The target is a universal stress protein from Acidimicrobiia: MANDPTLPTSLDQLDPAVRAVVEQASTILVPVDDGTDDAYGRARDVAVELAKLGDAKLVLLDRVDTTYADTPRVFELTRDEVAAIDRPYLLDQLDSAAEAGVSVTAFQHSLPGDEALTDAVNQVGADAVVVPSSLDAPGFLTRLKHESAEERAVDAAPDGIPVLAVGDDGTVSVSPPRGQ

We start from this 76-residue minibinder: NDEKGEILFREEEPEGDEEYRRMLVIAKVNGKPTTFPFMIAKDDIERADKVRSLVKQFAKKPKKTVEQFKELARSR

The site runs from a loop carrying the target's Tyr68, Asp70 and Arg73, through a strand at Phe75 and Glu76, to a helix bearing Glu81, Ala84 and Ile85. The binder meets it mainly with a three-stranded sheet. Every structure and binding effect here is computed, not observed.

Substituted residues are always the binder's, and the partners they touch are the target's. The best design so far is the incumbent.

## Positions 10 and 12

We begin with R10D and E12D. Arg10 forms a salt bridge with Glu81 and a hydrogen bond to the Glu76 backbone; Glu12 has no steady partner. Placed in the starting design, the pair shifts predicted binding unfavorably.

No reliable pose emerges. Aspartate probably cannot replace arginine's hydrogen bond, and would face Glu81 with a like charge.

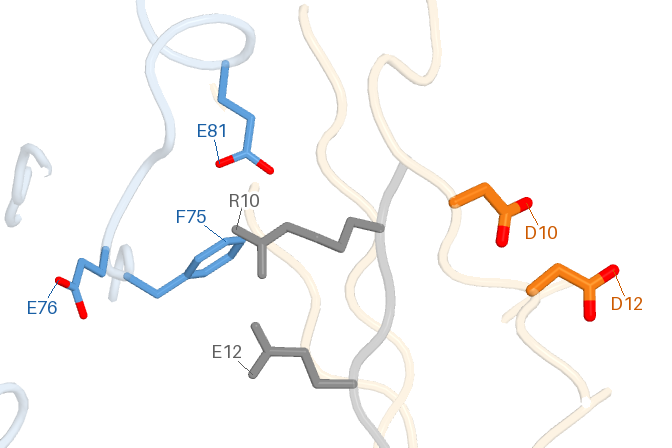
R10D and E12D near target Phe75, Glu76 and Glu81, with old side chains gray, new ones orange and target residues blue. Throughout, dashed lines are the polar contacts of just the one model drawn; the description keeps to bonds found in a majority of the models.

## Positions 22, 37 and 46

Next come R22L, P37L and E46K. Arg22 rests on Phe75, Pro37 on Thr71, Arg73, Val74 and Phe75, and Glu46 has no steady contact. These substitutions leave us a far stronger predicted binder, and all three carry forward.

The pose shifts. Leu22 packs on Arg73, while Leu37 touches Arg73 and Phe75 and pairs its backbone with Tyr68 and Asp70. The binder's Thr35 also pairs with Tyr68, though its Arg74 loses a salt bridge to Asp70. Lys46 makes no steady contact. Replacing proline supplies a backbone NH, which plausibly permits this pairing, but no substitution is tested alone.

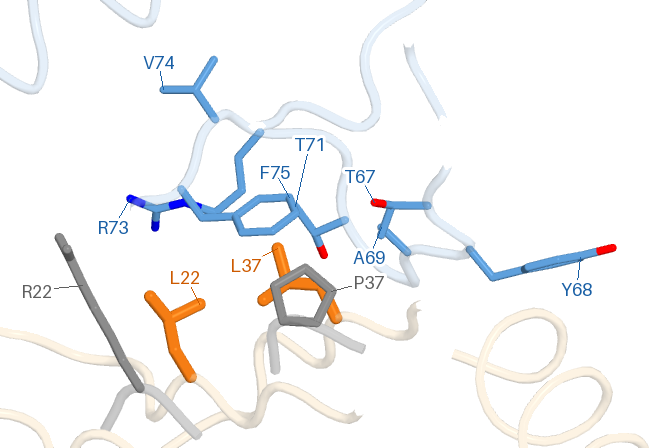
P37L and R22L beside target Tyr68, Arg73 and Phe75.

## Positions 8 and 10

L8F and R10Y replace the leucine against Glu81 and the arginine holding Glu76 and Glu81. The computed call is binding much weakened relative to the incumbent.

The pose becomes uncertain. Tyrosine cannot form the salt bridge, and two rings may crowd this edge.

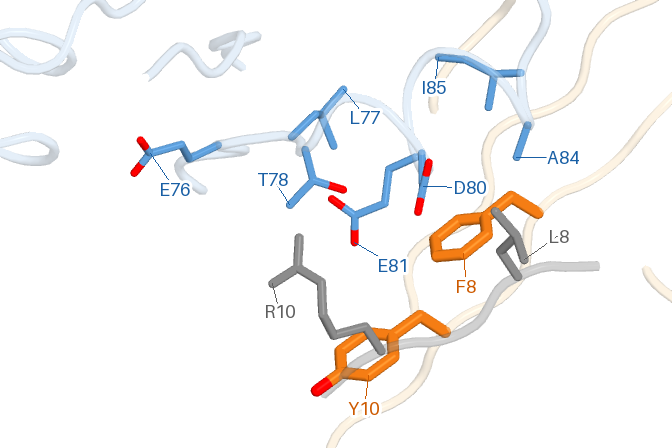
L8F and R10Y near target Glu76, Glu81 and Ala84.

## Positions 22 and 35

Now take L22Y and T35I. Leu22 touches Arg73; Thr35 touches Thr67 and pairs with the Tyr68 backbone. In predicted binding, this is a step backward.

Tyr22 still meets Arg73, and Ile35 keeps the pairing but trades Thr67 for Ile85. The binder's Leu24 loses Glu81 and its Phe38 loses Asp70, suggesting a looser fit.

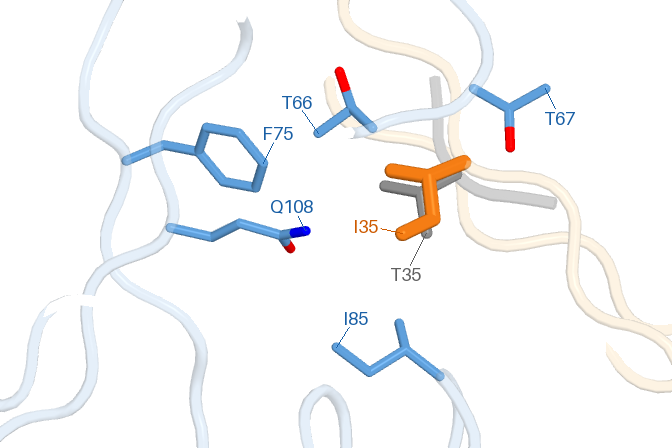
T35I among target Thr67, Phe75 and Ile85.

## Positions 8 and 24

L8M and L24Q alter two leucines touching Glu81, with Leu24 also covering Phe75 and Leu77. Placed in the incumbent, they shift modelled binding sharply for the worse.

The mutant finds no dependable pose. Polar glutamine is probably a poor cover for that hydrophobic patch.

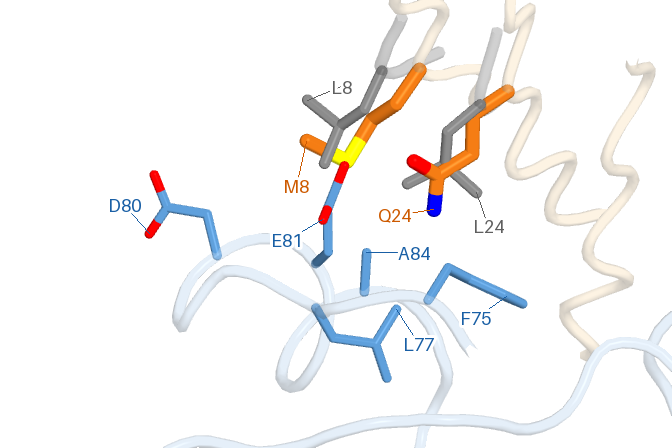
L24Q and L8M beside target Phe75, Leu77 and Glu81.

## Positions 28, 39 and 73

Consider K28L, M39H and A73H. Lys28 grazes Ala84, Met39 touches Thr71 and makes a backbone hydrogen bond to Asp70, and Ala73 rests on Tyr68. The set leaves a much weaker predicted binder.

Its placement is unresolved. The histidines may be too bulky beside the target loop.

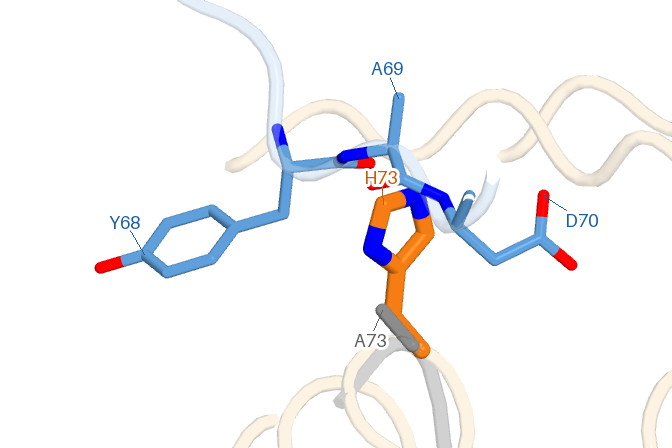
A73H near target Tyr68, Ala69 and Asp70, with the mutant laid onto the incumbent's pose.

## Positions 22, 24 and 39

L22Q, L24M and M39F change residues lying against Arg73, the Phe75 patch and Thr71, respectively. The prediction is greatly weakened binding.

Met24 keeps leucine's partners and Phe39 adds Arg73, but Gln22 only brushes Arg73 and Phe75. Lost packing at 22 may contribute, as may bulk at 39.

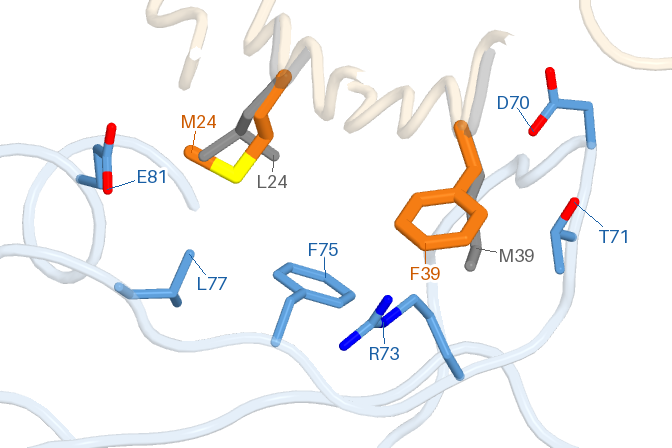
L24M and M39F with target Thr71, Arg73, Phe75 and Leu77.

## Positions 37 and 39

With L37Y and M39E, we change the leucine on Arg73 and Phe75 and the methionine on Thr71. For modelled binding, this is a long step backward.

Yet Tyr37 keeps the backbone pairing and adds Ala69, while Glu39 gains a hydrogen bond to Thr71 and a salt bridge with Arg73. The contacts do not explain the loss.

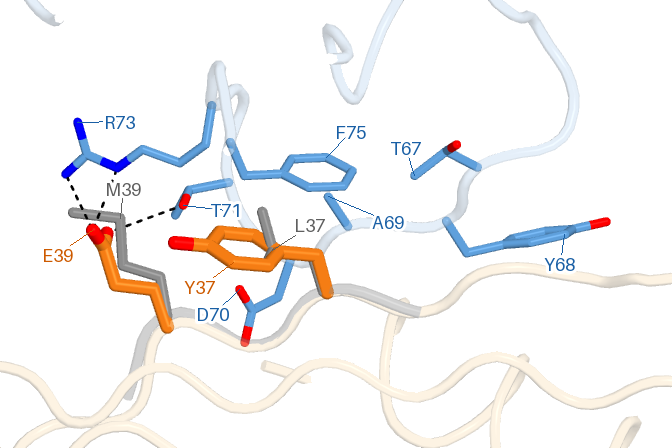
L37Y and M39E beside target Ala69, Asp70, Thr71 and Arg73.

## Positions 22 and 39

L22H and M39F revisit the residues touching Arg73 and Thr71. In the incumbent, they move predicted binding strongly in the unfavorable direction.

His22 has no steady partner, and Phe39 again reaches Arg73. As with glutamine, a polar replacement at 22 seems to give up useful packing, though Phe39 could be responsible both times.

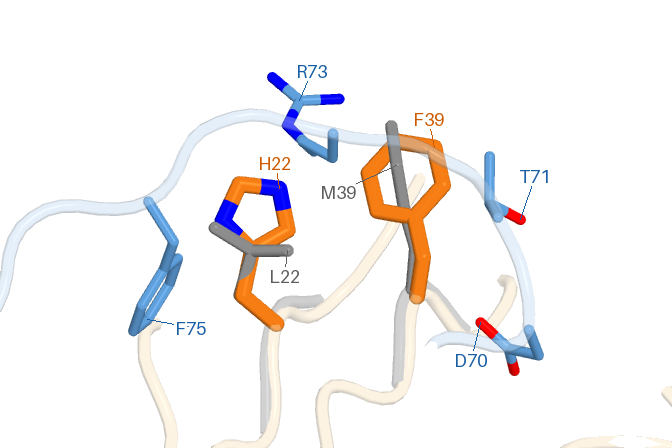
M39F and L22H near target Asp70, Thr71, Arg73 and Phe75.

## Positions 34 and 36

T34V and F36W replace two residues that pack on Tyr68. They leave the binder far weaker, by prediction.

No pose is trustworthy. Tryptophan may overfill the space beside Tyr68, or the threonine hydroxyl may matter.

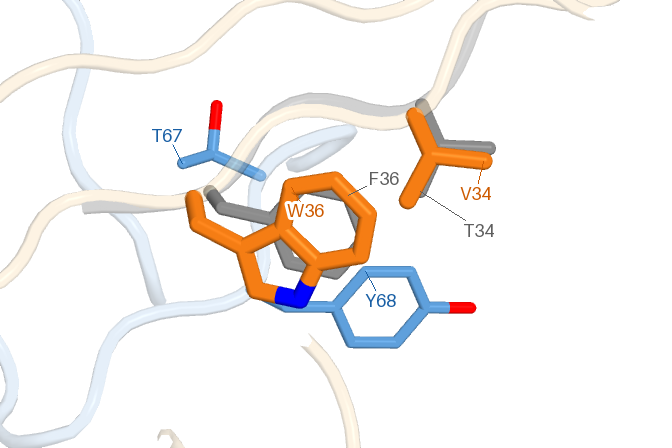
F36W and T34V beside target Thr67 and Tyr68.

## Positions 26 and 70

Here we have I26T and K70R. Ile26 lies across Glu81, Ala84 and Ile85, and the binder's Lys70 touches Tyr68. The computed verdict is severely weakened binding.

The binder has no settled placement. Smaller, more polar threonine probably covers the target helix less well, although Arg70 may contribute.

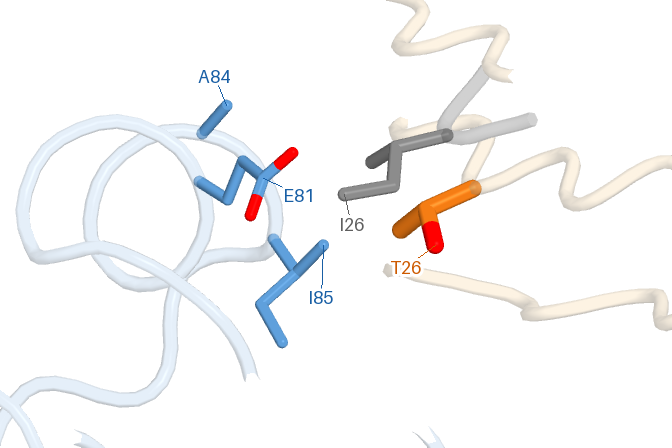
I26T against target Glu81, Ala84 and Ile85.

## Positions 8, 37 and 47

This mutant carries L8I, L37A and R47K. Leu8 touches Glu81, Leu37 touches Arg73 and Phe75, and Arg47 forms a salt bridge with Asp70. In expected binding, it falls far behind the incumbent.

Ile8 and Lys47 keep their partners. Ala37 retains the backbone pairing and gains Ala69 but loses Arg73, while the binder's Leu24 loses Glu81. Pairing alone may not suffice without side-chain packing.

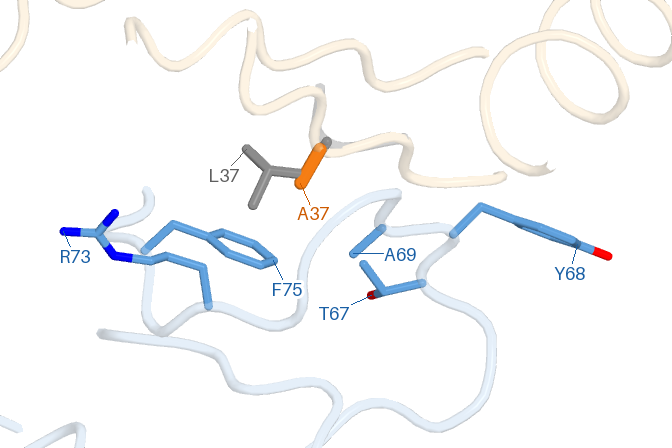
L37A near target Tyr68, Ala69, Arg73 and Phe75.

## Positions 22, 37 and 38

L22E, L37F and F38L replace both leucines on Arg73 and the phenylalanine on Asp70. Together they shift computed binding heavily for the worse.

Glu22 forms a salt bridge with Arg73, and Phe37 and Leu38 keep their predecessors' partners. The contacts offer no clear cause, but again a bridge to Arg73 fails to rescue a mutant.

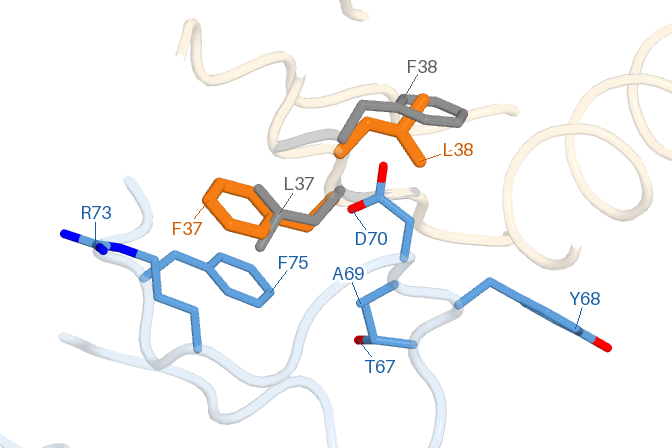
L37F and F38L beside target Tyr68, Asp70, Arg73 and Phe75.

## Positions 24, 35 and 47

Now L24F, T35Q and R47V. Leu24 covers Phe75, Leu77 and Glu81, Thr35 meets Thr67 and Tyr68, and Arg47 bridges to Asp70. The result is a much weaker predicted binder.

Phe24 keeps its partners, and Gln35 adds Ile85 and a hydrogen bond to Gln108. Val47 loses the salt bridge, a possible cause, although the binder's Arg76 now bridges to Asp70.

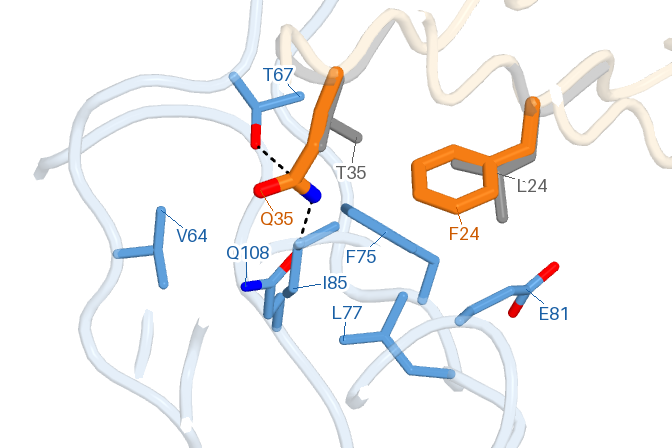
T35Q and L24F with target Thr67, Phe75, Ile85 and Gln108.

## Positions 39 and 73

M39S and A73V change the methionine on Thr71 and the alanine on Tyr68. Predicted binding improves, and this mutant becomes the incumbent.

Ser39 keeps the backbone hydrogen bond to Asp70 but releases Thr71, and the binder's Phe38 loses Asp70. Val73 now spans Tyr68, Ala69 and Asp70. Valine may fill space that alanine leaves and histidine overfills, while serine may ease crowding; we cannot separate the two.

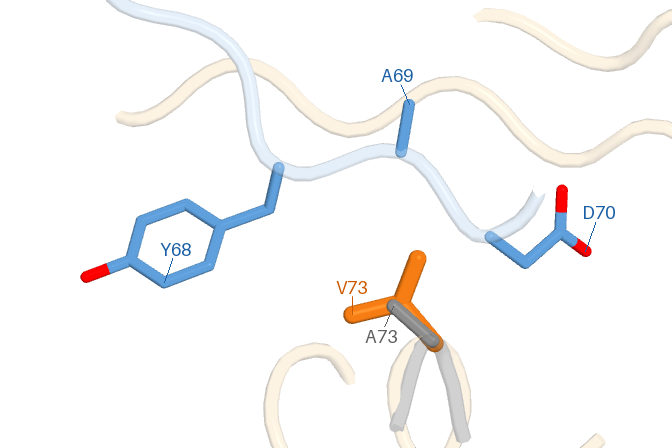
A73V against target Tyr68, Ala69 and Asp70.

## Positions 8 and 10 again

Next are L8I and R10S. Leu8 now touches Glu81 and Ala84, and Arg10 still holds Glu76 and Glu81. In modelled binding, this is a large step backward.

There is no credible pose. An earlier mutant with Ile8 did retain one, which points tentatively to the missing arginine.

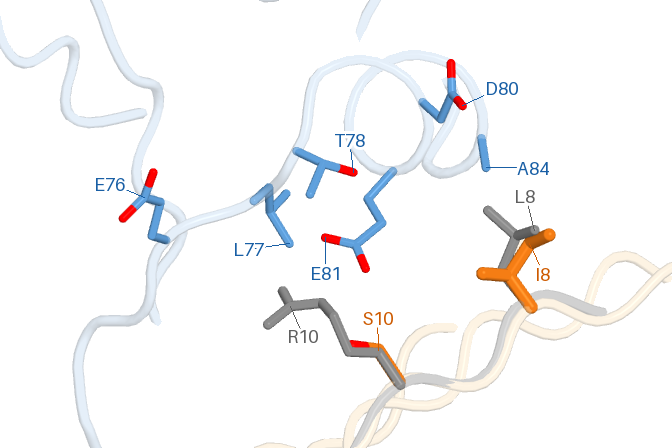
L8I and R10S near target Glu76, Glu81 and Ala84, with the mutant laid onto the incumbent's pose.

## Positions 39 and 70

S39D and K70R alter the serine whose backbone bonds to Asp70 and the lysine on Tyr68. Placed in the incumbent, they shift predicted binding very unfavorably.

Arg70 keeps Tyr68. Asp39 gains a hydrogen bond to Thr71 and a salt bridge with Arg73, but sits close to the like-charged Asp70, and the binder's Val73 loses its contacts with the loop. Repulsion and lost packing plausibly outweigh the gains.

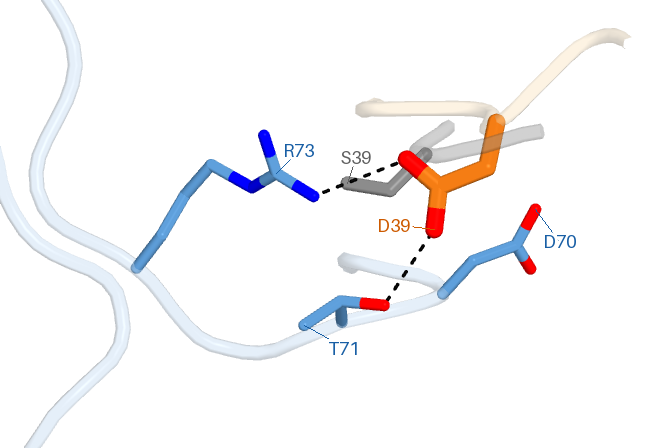
S39D beside target Asp70, Thr71 and Arg73.

## What the target wants

The best design carries R22L, P37L, M39S, E46K and A73V. It has a confidently modelled interface and is predicted to bind far better than the start.

Its sequence is: NDEKGEILFREEEPEGDEEYRLMLVIAKVNGKPTTFLFSIAKDDIKRADKVRSLVKQFAKKPKKTVEQFKELVRSR

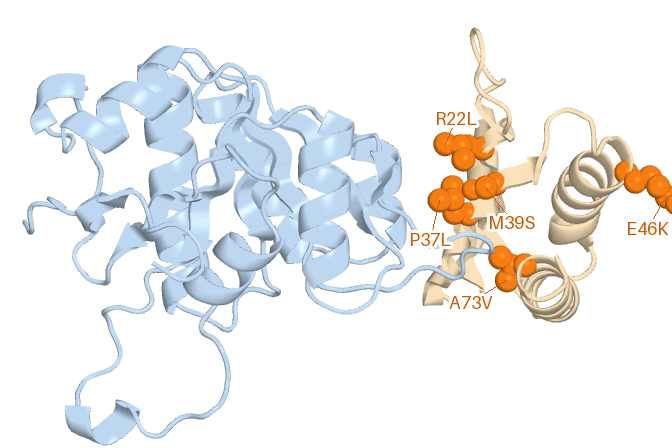
The final complex, with target pale blue, binder pale orange and side chains that differ from the start as orange spheres.

Because substitutions always come in groups, preferences at single positions remain inferences. The predictions favor a binder strand whose backbone bonds to the target's Tyr68 and Asp70 through Thr35, Leu37 and a small, neutral Ser39. The binder's Thr34, Phe36, Lys70 and Val73 gather around Tyr68.

They favor aliphatic side chains across the sheet: Leu22 and Leu37 on the target's Arg73, Leu24 and Leu37 on Phe75, and Leu8 and Ile26 on the helix around Ala84. They also favor keeping the binder's Arg10 opposite Glu81 and Arg47 opposite Asp70.

They disfavor proline or aromatic rings at binder position 37, polar replacements for the packing residues, and acids at 22 or 39, even when these form salt bridges with the target's Arg73.